User: The target is the enamine deaminase RidA from Pseudomonadota: MVKRYDVSGVRSPGGRYSLVAEVEAASQLYFLAGQTGVDESGRTGDGITEQAEICYGRVKRILEECGLELDNLVRLTVYLTDPDDIEAWRDVEVKALGRMVPPAHTLLVVARLARPEFLIEVEAVAAG
The starting binder is a nanobody: QVQLQESGGGLVQPGGSLRLSCAASGDISRIIAVGWYRQSPGKQRELVATIYIGGGTNHVYSVKGRFTISRENAKNAWYLQMNSLKPEDTGVYYCHAAVGYFDDSWGQGTQVTVSS
How does it sit on the target?

Expert: All structures and binding outcomes here are computed, with nothing measured, and numbering runs sequentially along each chain rather than by an antibody scheme.

The binder's CDR3 lies along Arg16, in a target loop. Binder Gly100, Tyr101 and Asp103 hydrogen-bond to this arginine through their backbones, and Asp104 forms a salt bridge with it. Tyr101 also rests against target Ile86, Trp89, Arg90 and Leu107. In CDR1, Arg30 pairs with target Glu87, and Ile32 touches target Arg16, Arg90 and Val94. In CDR2, Tyr52 meets target Gly15, Val101 and Pro102, while Asn58 bonds to the backbone of target Arg4.

User: Does Y101H strengthen the binder's hold on the target?

Expert: Yes, it is predicted to strengthen binding. His101 keeps the tyrosine's backbone bonds to target Arg16 and Glu87 and its packing with Ile86, Arg90 and Leu107. It gives up Trp89 but gains a hydrogen bond to Arg90, so a smaller polar ring seems to suit this partly charged patch. This candidate becomes the parent sequence, the one that further changes build on.

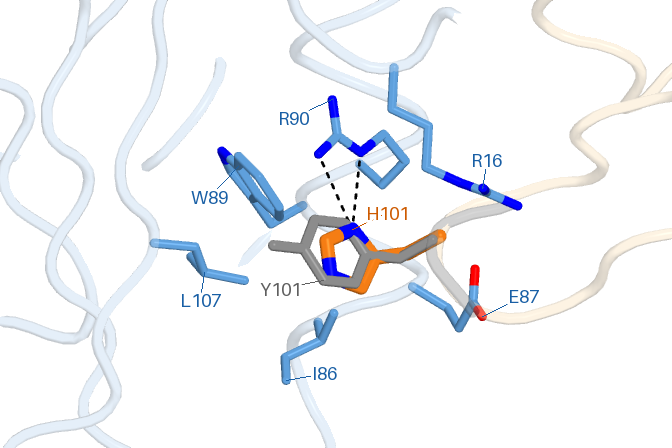
Y101H near target Arg16, Glu87, Trp89 and Arg90, with the old side chain gray, the new one orange and target residues blue. Each close-up shows one of several predicted models, with close polar atoms joined by dashes; the text counts only contacts that most of the models share.

User: Is binding better after H96N with D103Q, or not?

Expert: Not better; it is predicted to be about the same. Asn96 loses the histidine's contact with target Gly14, and binder Ala98 leaves target Arg16. Gln103 keeps the backbone bond to Arg16 and removes a negative charge near target Glu87. These effects may cancel, or each may be minor. The parent sequence stays.

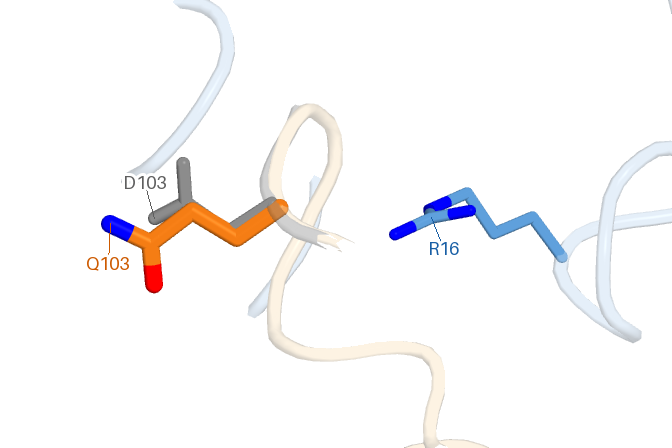
D103Q beside target Arg16.

User: Tell me what Y52M with H101E does to affinity.

Expert: The pair lowers predicted affinity. Met52 still touches target Gly15 and Pro102 but misses Val101. Glu101 forms a salt bridge with target Arg90, yet both it and binder Phe102 lose backbone bonds to Glu87, possibly because the two glutamates repel. Binder Ile32 and Asn58 also let go of target Val94 and Arg4, respectively. New contacts, including binder Asp104 with target Arg11, apparently do not compensate. Neither change can be blamed alone, and both are dropped.

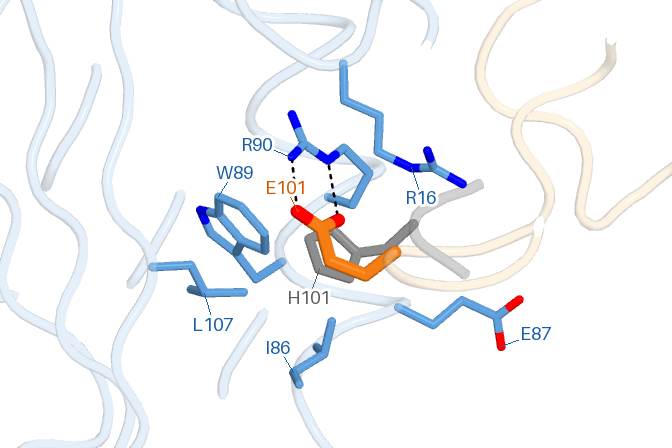
H101E among target Arg16, Ile86, Glu87, Trp89, Arg90 and Leu107.

User: Does D103G make the binder hold on more tightly?

Expert: No, predicted binding stays roughly where it was. Glycine makes the same backbone bond to target Arg16, which needs no side chain. Removing the charge near target Glu87 this way brings no evident benefit, so the parent sequence keeps Asp103.

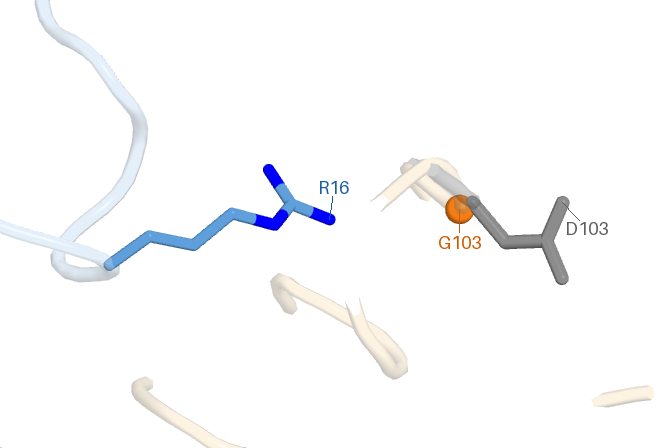
D103G next to target Arg16.

User: Is binding better after G100F?

Expert: No, it is predicted to be far worse. Gly100 bonds to target Arg16 through its backbone, whereas the phenylalanine candidate has no reliable pose from which to read contacts. The loop may need glycine's small size or its freedom to bend. Gly100 stays.

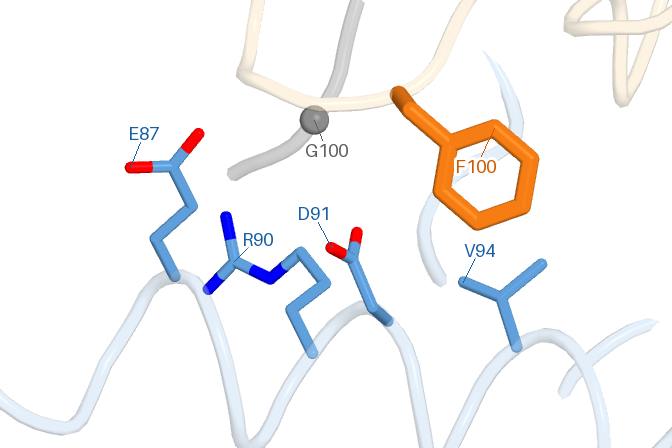
G100F with target Glu87, Arg90, Asp91 and Val94.

User: What does V99W do to affinity?

Expert: It lowers predicted affinity sharply. Binder Val99 only grazes target Arg16, and with tryptophan there the complex cannot be placed with confidence. A large ring may crowd the loop or disturb its shape, so the change is discarded.

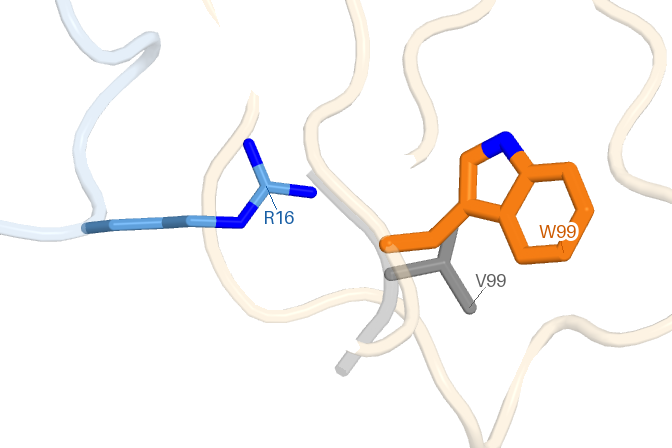
V99W close to target Arg16.

User: Does D104F strengthen binding?

Expert: No, predicted binding gets much weaker. Phenylalanine cannot replace the salt bridge from Asp104 to target Arg16, and no dependable bound arrangement emerges. That charge pair probably helps anchor CDR3, and the parent sequence retains it.

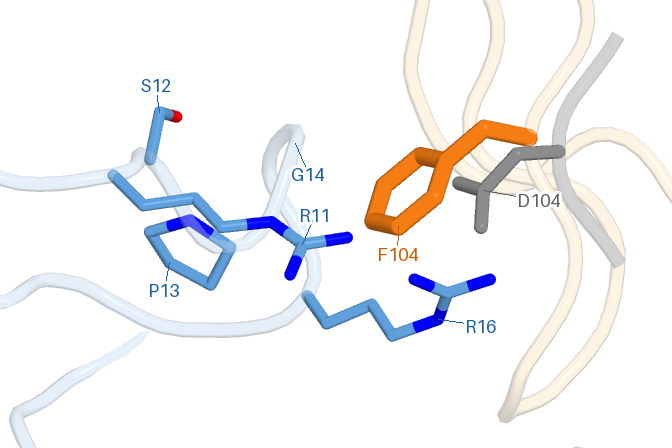
D104F alongside target Arg11, Ser12, Pro13, Gly14 and Arg16.

User: Is binding better after R30N with F102R, or not?

Expert: It is expected to be much worse. In the parent sequence, Arg30 forms salt bridges with target Glu87 and Asp91, while Phe102 lies against target Ile86 and bonds to Glu87 through its backbone. The candidate's pose is too uncertain to interpret. Losing the charge pairing or the hydrophobic contact could each be responsible, and neither change is kept.

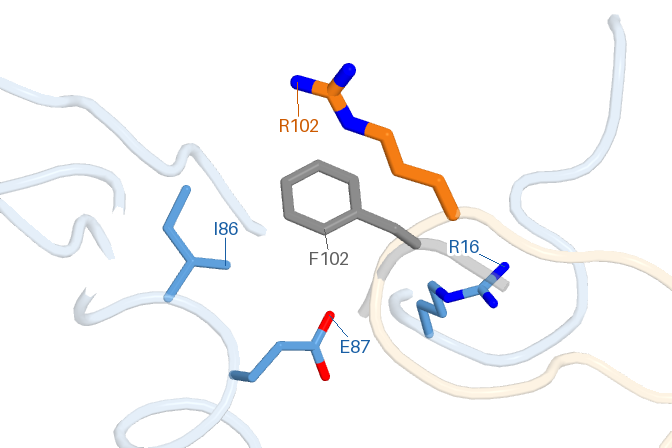
F102R near target Arg16, Ile86 and Glu87.

User: Tell me what V99A with D103N does to affinity.

Expert: Together they raise predicted affinity. Ala99 brushes target Arg16 just as valine does, and Asn103 preserves the backbone bond to it while removing the negative charge near target Glu87. Relief of repulsion is plausible, but glycine and glutamine also remove that charge, and their candidates show no gain. Alanine might instead ease the loop's fit. The contacts do not settle it, and both changes enter the parent sequence.

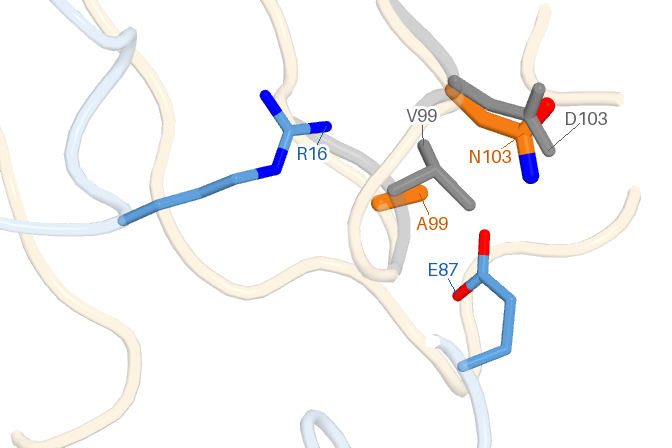
V99A and D103N with target Arg16 and Glu87.

User: Does G56L strengthen the hold?

Expert: Yes, the modelled binding is stronger. Gly56 in CDR2 hardly reaches target Val101, while leucine nestles against both Met100 and Val101 in that target loop. Covering these hydrophobic residues likely outweighs the contact lost between binder Asn58 and target Tyr5. Leu56 joins the parent sequence.

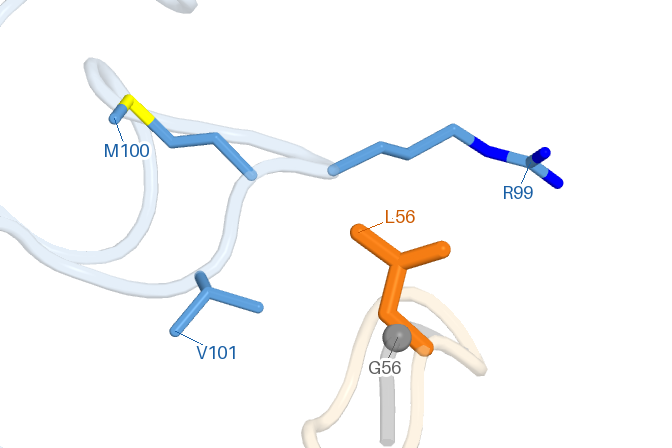
G56L beside target Arg99, Met100 and Val101.

User: Is binding better after N58Y?

Expert: No, the prediction is far worse. Asn58 hydrogen-bonds to the backbone of target Arg4, in a strand. Tyrosine touches target Tyr5 and bonds to the backbone of Asp6 instead. The short amide's original bond may position the binder in a way the longer ring cannot, so Asn58 remains.

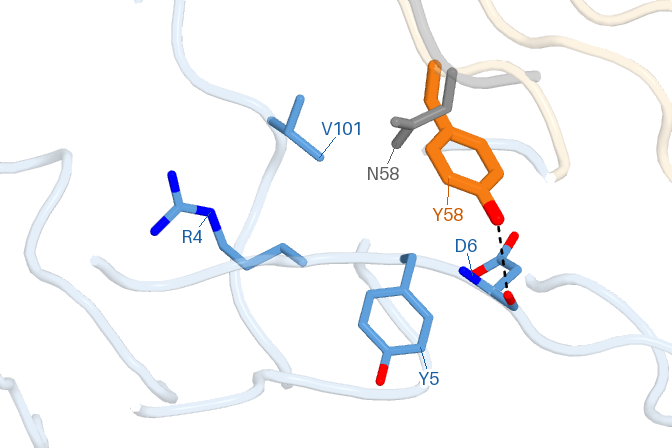
N58Y with target Arg4, Tyr5, Asp6 and Val101.

User: What does I32F do to affinity?

Expert: It greatly lowers computed affinity. Ile32 fits among target Arg16, Arg90 and Val94, and phenylalanine loses Arg90. Binder Ala98 also slips off target Arg16, although binder His96 picks up target Gly14. The broad ring seems a poor shape for this spot, and the parent sequence is unchanged.

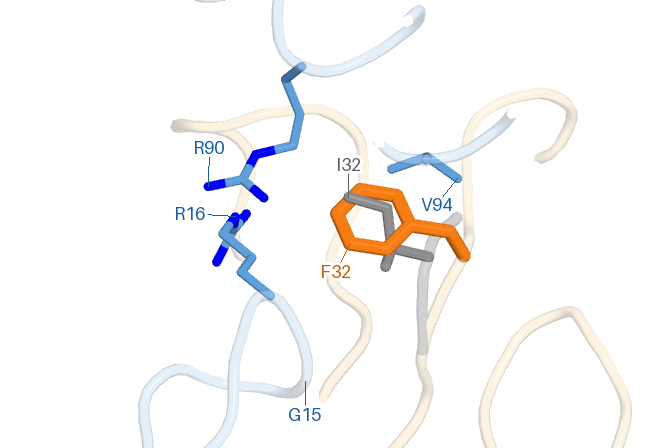
I32F among target Gly15, Arg16, Arg90 and Val94.

User: Does I32E with N103Y strengthen binding?

Expert: No, predicted binding gets weaker. Glu32 stays against target Val94 and forms a salt bridge with Arg90, but loses Arg16. Binder His101 gains contact with target Trp89 while losing its hydrogen bond to Arg90, perhaps because the glutamate competes for that arginine. Tyr103 keeps the usual backbone bond to target Arg16. The effects of the two changes cannot be separated, and neither is adopted.

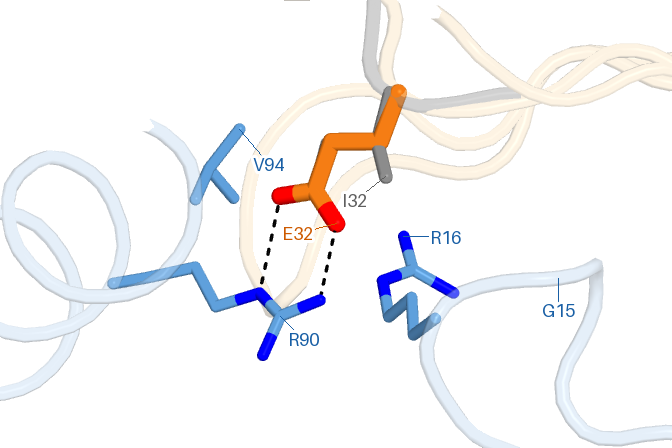
I32E near target Gly15, Arg16, Arg90 and Val94.

User: Is binding better after G54R, or not?

Expert: It is predicted to be far worse. Binder Gly54 only skims target Arg99, while arginine presses against target Gly98 and Arg99. The added contact brings two positive charges together, and the CDR2 turn may also depend on glycine; either could explain the drop. Gly54 stays.

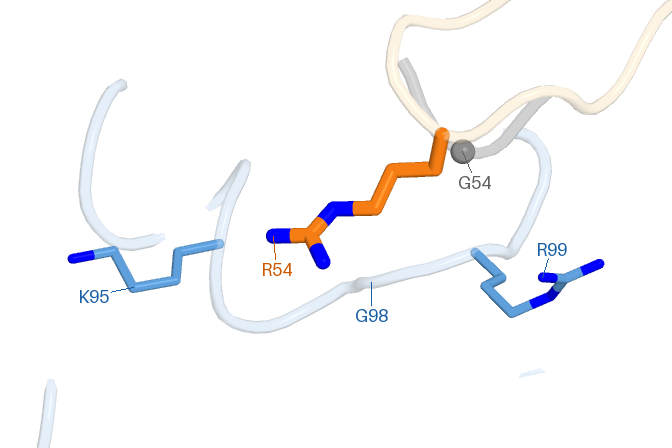
G54R with target Lys95, Gly98 and Arg99.

User: Tell me what A99M does to affinity.

Expert: It lowers predicted affinity steeply. Binder Ala99 has only a glancing contact with target Arg16, yet methionine leaves the candidate without a credible pose. Together with the tryptophan result, this suggests little room for anything much larger than valine. The parent sequence keeps Ala99.

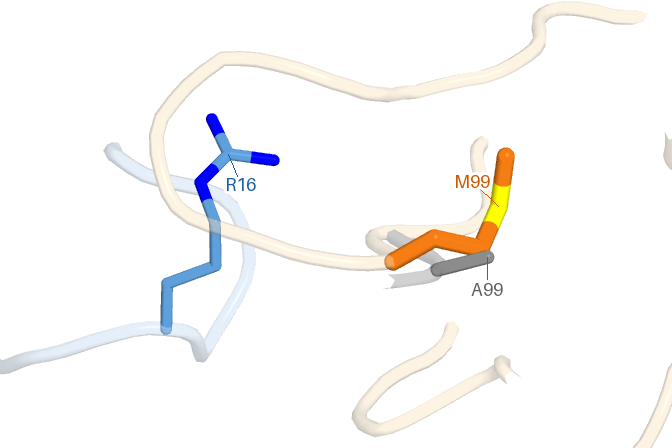
A99M next to target Arg16.

User: Does I32L with G100A strengthen the hold?

Expert: No, binding is expected to be much weaker. In the parent sequence, Ile32 sits against target Arg16, Arg90 and Val94, and Gly100 bonds to Arg16. Although both changes are chemically modest, the candidate has no trustworthy placement. Each position also fares badly with phenylalanine, so either could be the sensitive one here. Both changes are left out.

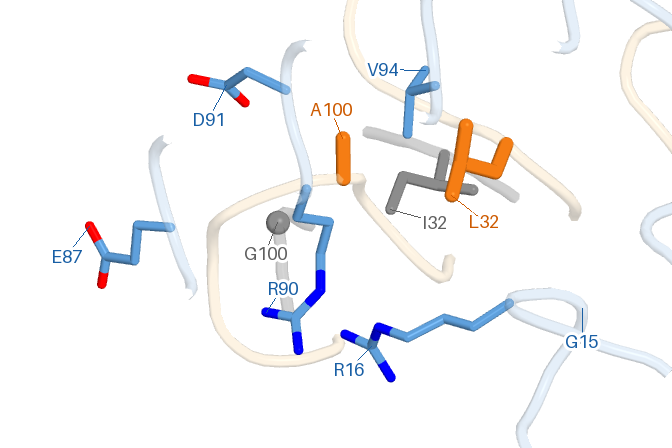
I32L and G100A with target Gly15, Arg16, Glu87, Arg90, Asp91 and Val94.

User: Which design is best overall?

Expert: The one carrying G56L, V99A, Y101H and D103N: QVQLQESGGGLVQPGGSLRLSCAASGDISRIIAVGWYRQSPGKQRELVATIYIGGLTNHVYSVKGRFTISRENAKNAWYLQMNSLKPEDTGVYYCHAAAGHFNDSWGQGTQVTVSS

Its predicted binding is far better than the starting design's, with moderate confidence in the modelled interface. In this complex, binder framework residues Tyr37 and Leu47 also touch target Ser12.

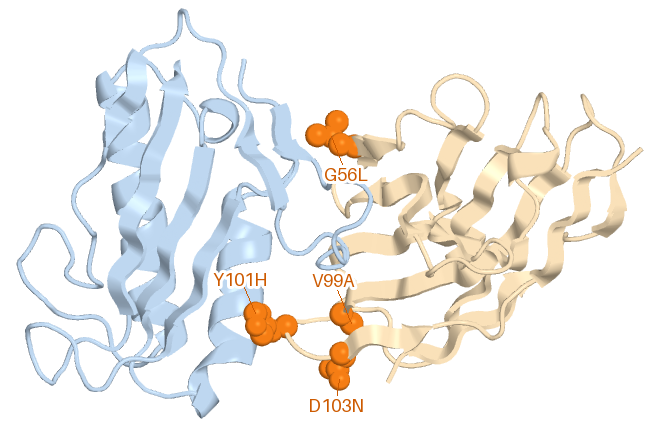
The whole final complex, with the target pale blue, the binder pale orange and side chains that differ from the start as orange spheres.

User: So what does this target want from a binder?

Expert: The predictions favor a CDR3 that holds target Arg16 through backbone bonds and a salt bridge from Asp104. That binder loop does best with glycine at 100, a small residue at 99, and histidine at 101 bonding to target Arg90. Position 103 bonds through its backbone with every side chain tried; asparagine accompanies alanine at 99 in the best design.

Along the target helix, they favor keeping the branched, hydrophobic Ile32 against Arg90 and Val94. Binder Arg30 facing the acidic Glu87 and Asp91, and Phe102 on Ile86, also look worth keeping, though they are only changed together. In CDR2, they favor hydrophobic cover for target Met100, Val101 and Pro102 from Leu56 and Tyr52, with Asn58 bonding to the target's Arg4 backbone.

They disfavor bulk at binder positions 99 and 100, aromatic replacements at 32, 58 and 104, and arginine at 54. Both candidates that add a glutamate beside target Arg90 also fall short, each alongside another change, so a new salt bridge does not by itself ensure better predicted binding.